# Mutating a minibinder against 8-oxo-dGTP diphosphatase

The target is 8-oxo-dGTP diphosphatase from Sphingomonadales.

Target sequence: MVEKPLAGEKNSDAASTWMLVVAGAMINAEGLVLMHQRPCGKMYAGLWEFPGGKVEASEMPMQSLVRELREELGIQADPAGLVPAGFAQDMAREGRLPIVLLLYALRAWSGEPQALEGGAVDWFAPSQVLQLPMPPLDRELATALFG

Starting binder sequence: MSEMEELVERILEKYREKYPDEDLRPTGRRPGRGIIMAIFDAIDELFEQGITDASYFAALAEAMKEIQRERYR

This is the structural model for those sequences.
């Protein structure tokens, strides 16, 4: 499982009922926020989200986020630079697991973000982020962080 | 009081000690910073203890929001 839970996966096991997801609000020196647009041909294609993915049981949440940012964007971040920024949860929707999403903010990394796993990445001012089409949990988190 | 509610109470006590100005209800100020830090610390502690079931964290987060709403109105 290499994508955020909104990317076409179905919950086939009601007994393992929730997914823990980590995501990053990467804020550059100009105060712009990196957002990732989901690729064409996937469920919710075209929606913008904070980059991230599922927490693996063998990793602490911050380690999972650093790994996901490296895999999806090609950047390197130090877990010590991740700052808790928000959390949100959503009950099961038709065909989807319920989700707990943990958002970290970070202002330092090496490398230039690229959409290595498809879709697009781009930088937005906080006010622009609030106007993007986003999955519900990402919108809740963006509103709390920038609204 | 359920086990989850007891855990939330302990977390709120730590939050008040660490961030006393953040707990000063009811200014209407955005009160989430200390709560956010407390939740993330608790999740890390649970992971260190081998408790990684996300449903547990969802229940924790919901209980924290509810108690915060009740206590800081």
């Amino acid at each position: 499982m290499v994508e955020k839970p909104l990317a076409g996966e179905k919950n086939s096991d009601a007994a393992s009922t929730w997914m823990l997801v980590v995501a990053g609000a990467m804020i550059n020196a100009e105060g712009l926020v990196l957002m990732h647009q989901r690729p064409c041909g996937k469920m919710y294609a075209g929606l913008w989200e904070f980059p991230g993915g599922k927490v693996e049981a063998s990793e602490m949440p911050m380690q999972s986020l650093v790994r996901e940012l490296r895999e999806e964007l090609g950047i390197q971040a130090d877990p010590a630079g991740l700052v808790p920024a928000g959390f949100a949860q959503d009950m099961a929707r038709e065909g989807r697991l319920p989700i707990v999403l943990l958002l970290y903010a970070l202002r330092a990394w090496s490398g230039e973000p690229q959409a290595l796993e498809g879709g697009a990445v781009d930088w937005f001012a906080p006010s622009q982020v609030l106007q993007l089409p986003m999955p519900p949990l990402d919108r809740e988190l963006a509103t709390a962080l920038f609204g | 009081m359920s086990e989850m509610e007891e855990l939330v109470e302990r977390i709120l006590e730590k939050y008040r000690e660490k961030y006393p100005d953040e707990d000063l209800r009811p200014t209407g100020r955005r009160p989430g910073r200390g709560i956010i830090m407390a939740i993330f610390d608790a999740i890390d502690e649970l992971f260190e203890q081998g408790i990684t079931d996300a449903s547990y964290f969802a229940a924790l987060a919901e209980a924290m929001k509810e108690i915060q709403r009740e206590r800081y109105r």

Every structure and outcome here is a computer prediction, and none has been tested at the bench.

1. Are I39A and A58H together likely to make the binder stickier toward the target? Prediction: no, likely unchanged. In the binder's second helix, A39 still reaches target F87, as isoleucine did. In its third helix, H58 keeps alanine's contact with target W18 and adds a hydrogen bond to target Q89. A few packing contacts disappear elsewhere, so gains and losses may cancel. The starting sequence remains the working design.

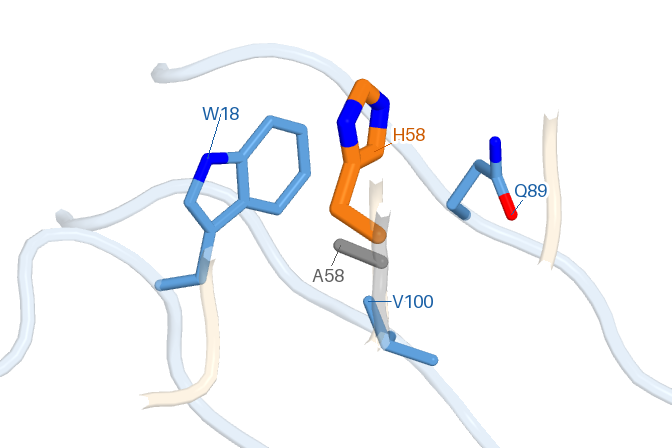
A58H beside target W18, Q89 and V100, with the old side chain in gray, the new one in orange and target residues in blue. Only one of the repeated predictions is pictured each time, with dashes for its possible hydrogen bonds; the text follows the consensus of the predictions, so the two can differ.

2. Does F40W leave predicted binding increased, decreased or unchanged? Prediction: greatly decreased. Binder F40, in the second helix, lies across the target's strands, touching P84, G86, F87, L102, L103 and Y104. Tryptophan holds on to only P84, L102 and Y104, and the binder's nearby I36 loses target G86 and F87. The larger double ring probably keeps the helix from settling against this surface. The mutation is dropped.

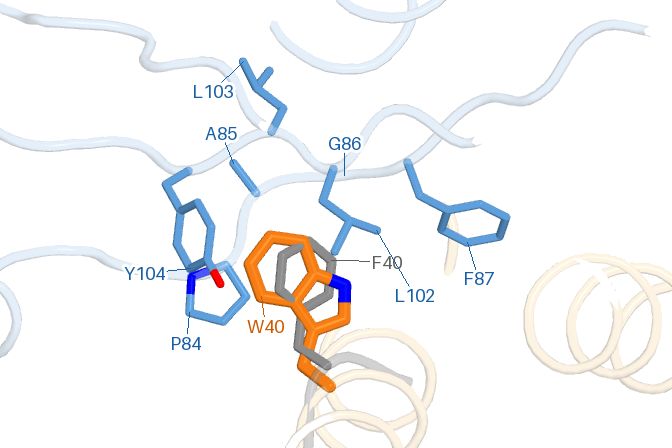
F40W among target P84, G86, F87, L102, L103 and Y104.

3. Is the mutant with A58I and K65R expected to be a poorer binder than the working design? Prediction: no, an equivalent binder. Binder position 58 trades target W18 for M91, P98 and V100. Further along the third helix, R65 preserves lysine's packing on target F87 and its salt bridge to target E140, and adds a hydrogen bond to the F87 backbone. Binder I36 and F40 lose touch with F87, however, which may offset the additions. Neither mutation is kept.

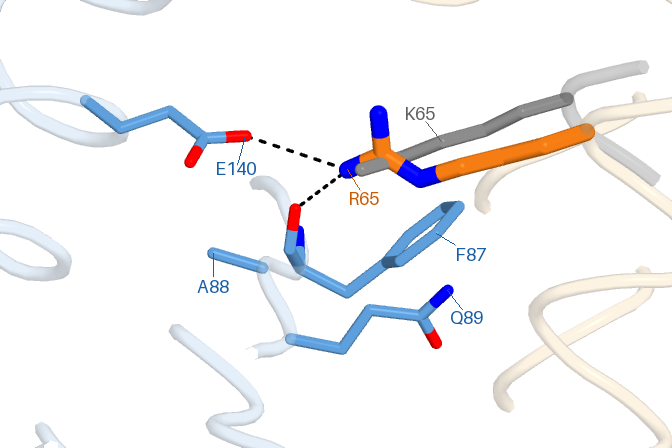
K65R near target F87, Q89 and E140.

4. Is F40K predicted to be deleterious to binding? Prediction: yes, severely. With lysine in place of the binder's phenylalanine, no reliable bound arrangement emerges, so there are no new contacts to inspect. A flexible chain with a charged tip is presumably a poor substitute for a flat ring on the largely nonpolar patch around target P84 and L102. The working design keeps F40.

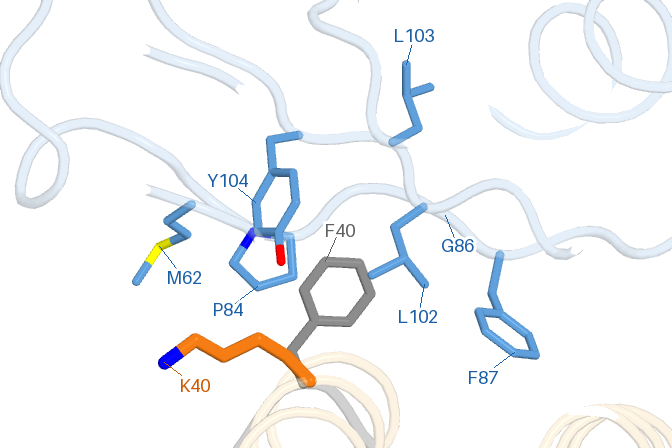
F40K with target P84, F87, L102 and Y104.

5. Should F47R with F57Y make the binder stickier? Prediction: yes, likely stickier. Binder F47, in the second helix, packs against target L20, V55, M60 and P61. Arginine gives up V55, keeps the others, and hydrogen-bonds to the backbone of target loop residues E56, A57 and E59. Its long stem can pack while its tip donates hydrogen bonds, which phenylalanine cannot do. In the third helix, Y57 rests on target L20 as F57 did. Elsewhere, binder D53 gains target T17, and binder K65 loses its salt bridge. The loop bonds are an appealing explanation, but the mutations are not tested separately. Both enter the working design.

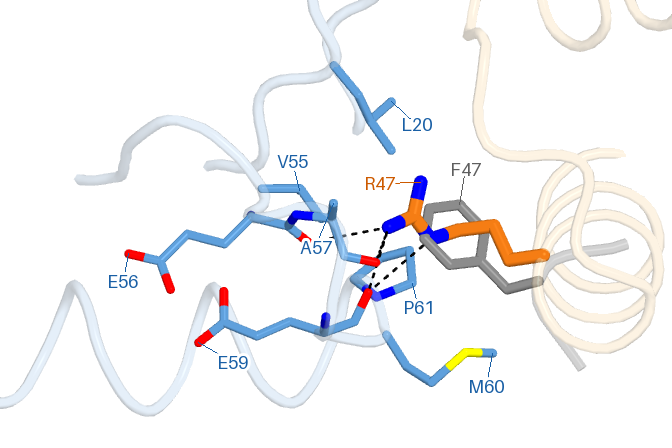
F47R beside target L20 and the E56, A57, E59, M60 and P61 stretch.

6. With A58S, is modelled binding increased, decreased or unchanged? Prediction: unchanged. Serine maintains the binder's contact with target W18, and its hydroxyl offers a hydrogen bond to target Q89, while binder D53 slips away from target T17. As in the histidine mutant, a bond to Q89 brings no evident benefit, perhaps because water can satisfy these polar groups just as well. Alanine stays.

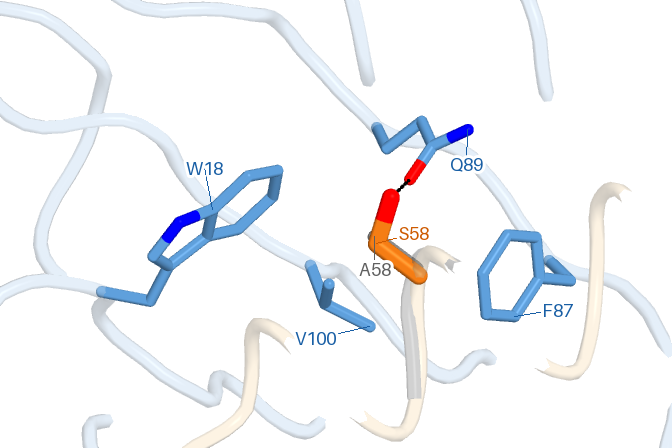
A58S near target W18, F87 and Q89.

7. Is the I39V mutant expected to be a poorer binder than the working design? Prediction: no, a better one. Valine is one carbon smaller than isoleucine and still packs on target F87. The main difference lies around it: binder P31, I35 and I36 now touch F87 too, although binder D53 loses target T17. Trimming the side chain may let these neighbors close around the target's ring while retaining some nonpolar bulk at position 39. I39V is carried forward.

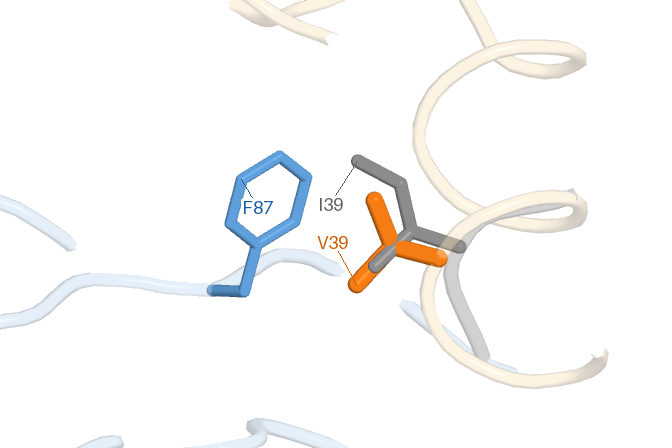
I39V next to target F87.

8. Is P31L likely to be deleterious to binding? Prediction: no, it is neutral. This position lies in the binder loop leading into the second helix, and both proline and leucine lean on target F87. Either seems to provide enough nonpolar surface, with no apparent need for proline's rigidity. The working design is left as it is.

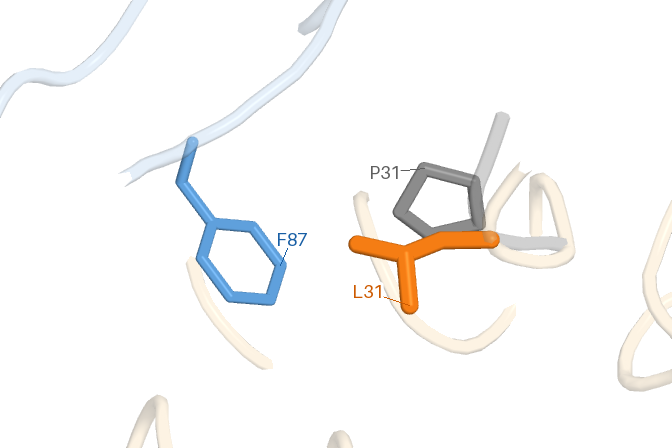
P31L next to target F87.

9. Are G34A and A59I together likely to make the binder stickier? Prediction: no, likely unchanged. Binder positions 34 and 59, in the second and third helices, have no consistent contact with the target before or after mutation. The added nonpolar bulk therefore finds no lasting partner there. Binder I35 loses its contact with target F87, at no evident cost to the mutant overall. Both mutations are set aside.

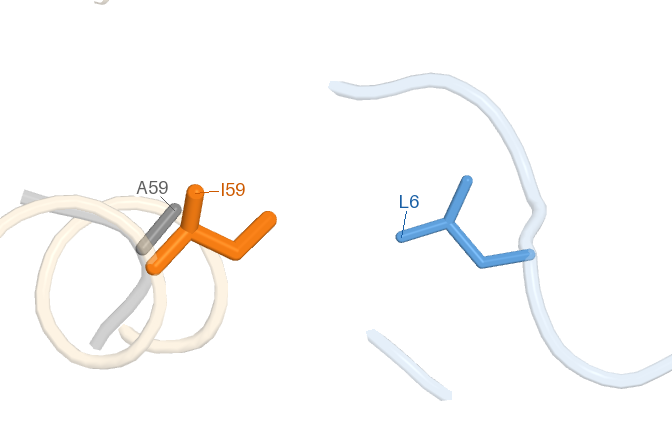
A59I with target L6.

10. Do F40M and A54G leave predicted binding increased, decreased or unchanged? Prediction: decreased. Binder M40 retains target P84, L102 and Y104 but misses G86, F87 and L103, which the phenylalanine ring reaches. In the binder's third helix, A54 nestles against target W18, M19 and L20, whereas glycine only grazes W18 and V100. Glycine also tends to destabilize helices. Packing thins at both sites, so either mutation or both could be responsible. Neither is kept.

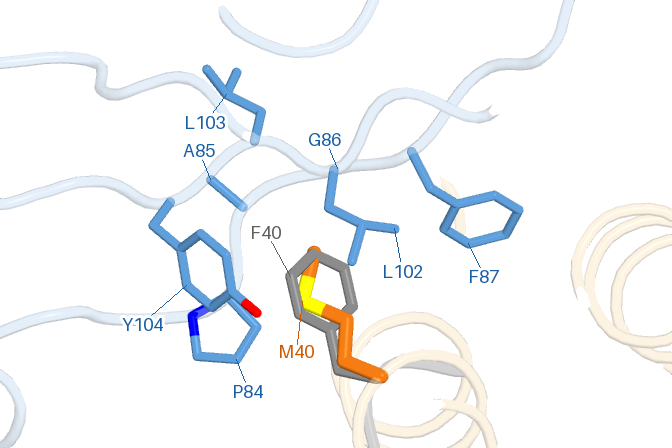
F40M among target P84, G86, F87, L102, L103 and Y104.

11. Is the mutant with R33E and K65P a poorer binder than the working design in the prediction? Prediction: no, an equivalent binder. The charge reversal at binder position 33, in the second helix, involves no stable contact with the target. At binder position 65, lysine's packing on target F87 dwindles to a faint touch with proline. That contact appears dispensable, though the contacts do not explain why a proline is tolerated within a helix. The working design stands.

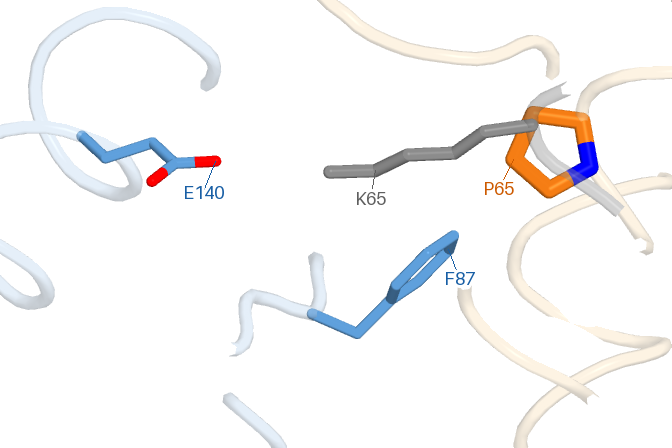
K65P near target F87 and E140.

12. Is F40W expected to be deleterious now that the working design carries F47R, F57Y and I39V? Prediction: yes, strongly deleterious. The binder's phenylalanine spans the target surface from P84 to Y104, but with tryptophan the complex has no dependable modelled structure. Even with a smaller neighbor at binder position 39, the double ring seems too bulky for the site. F40 stays.

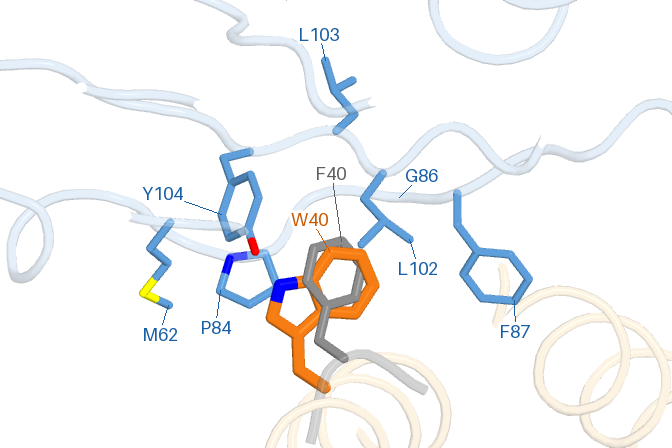
F40W with target P84, F87, L102 and Y104.

13. Is A54V likely to make the binder stickier? Prediction: no, likely unchanged. Valine preserves the binder's contacts with target W18, M19 and L20 and extends to target V100. There appears to be room for a small branched side chain, but the extra contact yields no clear advantage. Alanine is retained.

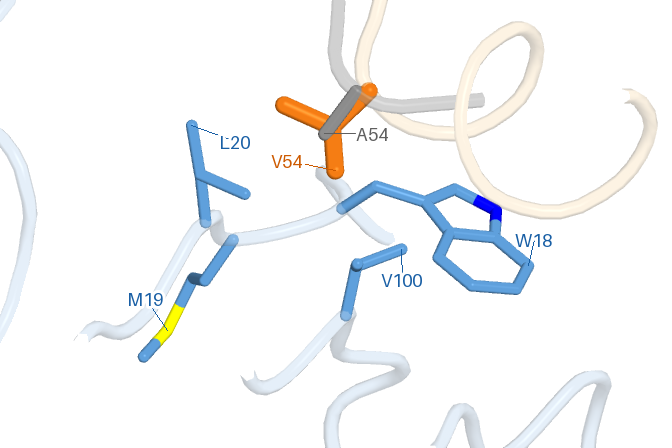
A54V against target W18, M19, L20 and V100.

14. With A54F, is predicted binding increased, decreased or unchanged? Prediction: decreased. Binder F54 touches the same target residues as alanine, W18, M19 and L20, so the contacts alone do not account for the loss. Since valine is tolerated, one reasonable inference is that a full aromatic ring exceeds the space where the third helix meets the target. The mutation is dropped.

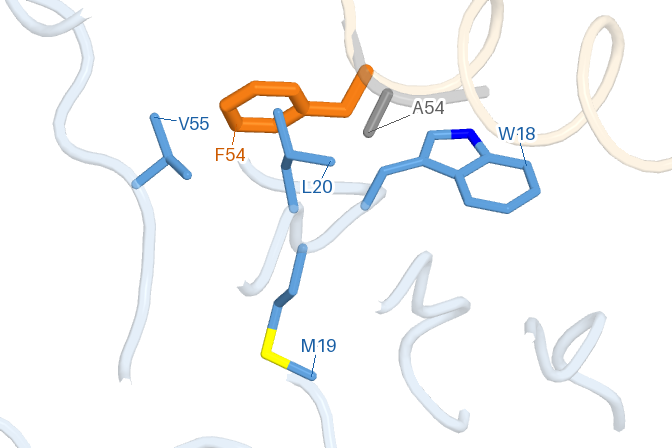
A54F against target W18, M19, L20 and V55.

15. Is the mutant with I35L and R47G expected to be a poorer binder than the working design? Prediction: yes, a much poorer one. Binder I35, in the second helix, packs on target F87, while leucine makes no lasting contact. Replacing binder R47 with glycine removes the hydrogen bonds to the backbone of target E56, A57 and E59 and the packing on target P61, leaving just a brush with M60. Losing that grip on the loop is the likelier cause, although this pair cannot separate the two effects. Both mutations are discarded.

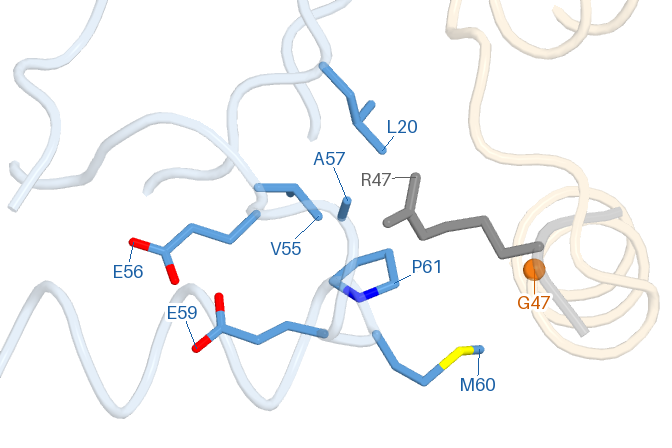
R47G beside target E56, A57, E59, M60 and P61.

16. Is Q49R predicted to be deleterious to binding? Prediction: no, it is advantageous. Neither glutamine nor arginine at this position in the binder's second helix makes a sustained contact with the target, so direct contacts offer no explanation. The added positive charge might complement the target's acidic E56 and E59 from a distance, or it might stabilize the binder itself, but both ideas are speculative. Q49R joins the working design.

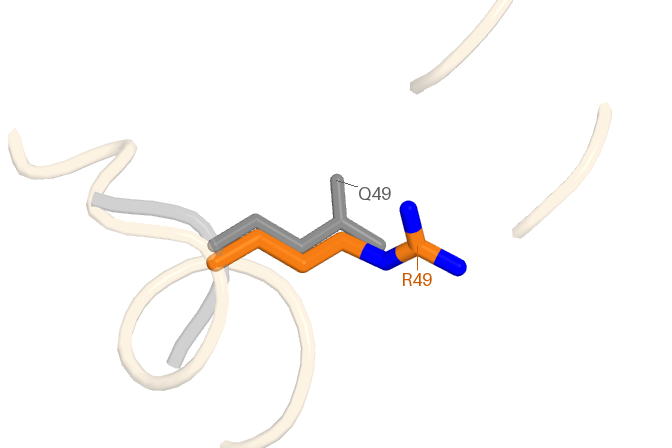
Q49R on the binder, with no target residue close enough to be drawn.

17. Is F40H likely to make the binder stickier? Prediction: no, likely unchanged. Binder H40 keeps the packing on target P84, L102 and Y104 and loses the rest of phenylalanine's, but it hydrogen-bonds to target Y104 and the backbone of G86. Binder A54 also loses target L20. The tryptophan and methionine mutants with that same reduced packing lack these bonds, which suggests that a compact, flat ring can make up for lost packing with well-placed polar atoms. With no clear gain, F40 remains.

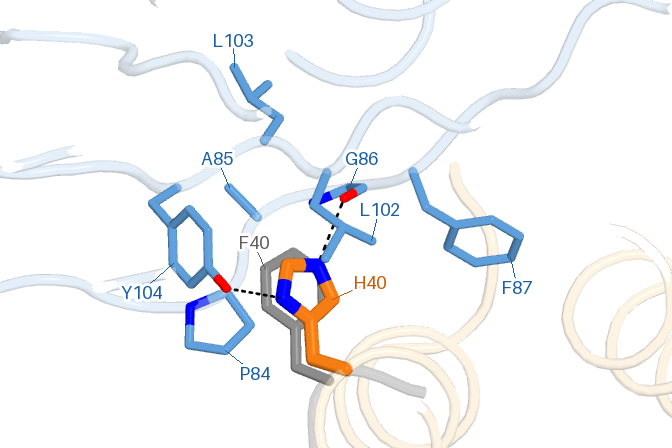
F40H among target P84, G86, F87, L102 and Y104.

18. Does I35S leave modelled binding increased, decreased or unchanged? Prediction: unchanged. The small, polar serine gives up isoleucine's contact with target F87. Meanwhile, binder M64 gains a contact with that ring, and binder R29 loses target T143. Position 35 seems replaceable, perhaps because other binder residues cover F87. This also points toward R47G as the main problem in mutant 15. The working design keeps I35.

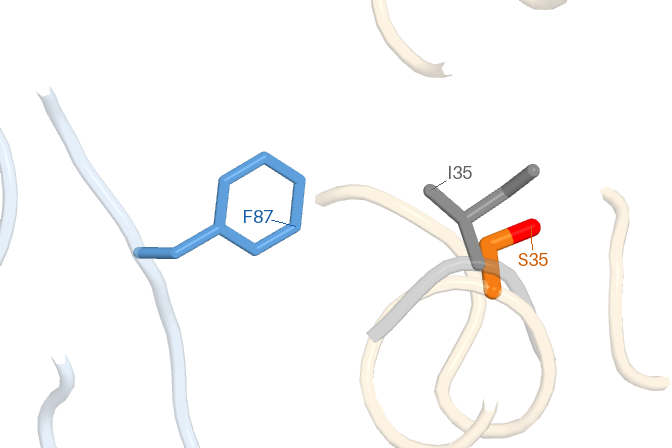
I35S next to target F87.

19. Is the R29S mutant expected to be a poorer binder than the working design? Prediction: no, an equivalent binder. R29, in the binder's loop, packs on T143 in a target helix, whereas serine only skims T143 and A144. Binder A54 loses target L20, and binder A58 loses a backbone hydrogen bond with target Q89. These contacts appear to contribute little. The mutation is not carried forward.

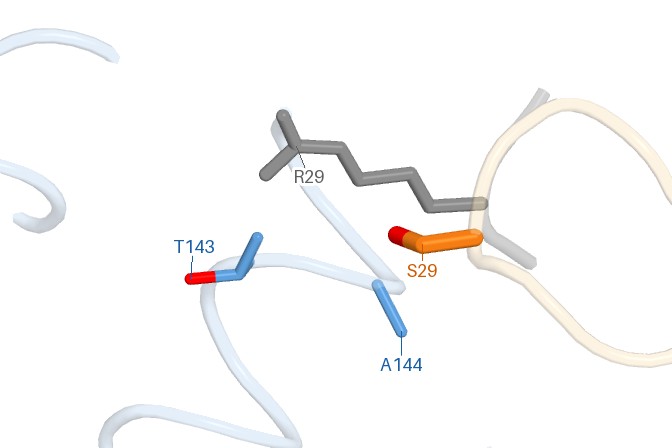
R29S near target T143 and A144.

The best design overall is the one made in mutant 16, carrying I39V, F47R, Q49R and F57Y. It is predicted to bind far better than the starting sequence, and its interface is modelled with confidence.

Final binder sequence: MSEMEELVERILEKYREKYPDEDLRPTGRRPGRGIIMAVFDAIDELRERGITDASYYAALAEAMKEIQRERYR

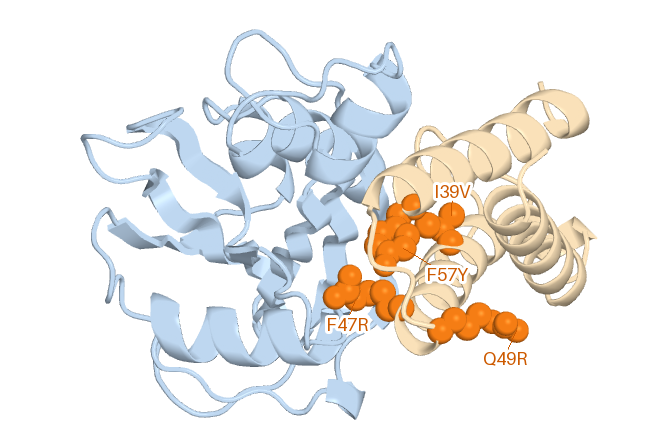
The final complex, with the target in pale blue, the binder in pale orange and the side chains that differ from the start as orange spheres.

So what does this target want from a binder? The predictions favor a single flat ring at binder position 40, lying on the target's strands around P84, G86, L102 and Y104. Phenylalanine suits it, and histidine does about as well with the help of hydrogen bonds. Around target F87, they favor close nonpolar packing from binder I36 and its neighbors, with valine preferred to isoleucine at position 39.

At binder position 47, the favored residue is arginine, which packs on target M60 and P61 while bonding to the adjoining loop backbone. It arrives together with Y57, which rests on target L20 and V100. Binder position 54 appears to need a small nonpolar side chain, alanine or valine, against target W18 and L20. Arginine at binder position 49 is also favored, despite having no steady target partner.

The predictions argue against tryptophan or lysine at binder position 40 and phenylalanine at 54. They also disfavor F40M with A54G, and R47G with I35L, though only as pairs. Binder positions 29, 31, 35, 58 and 65 look more forgiving, and the extra hydrogen bonds seen at 58 and 65 bring no clear predicted gain.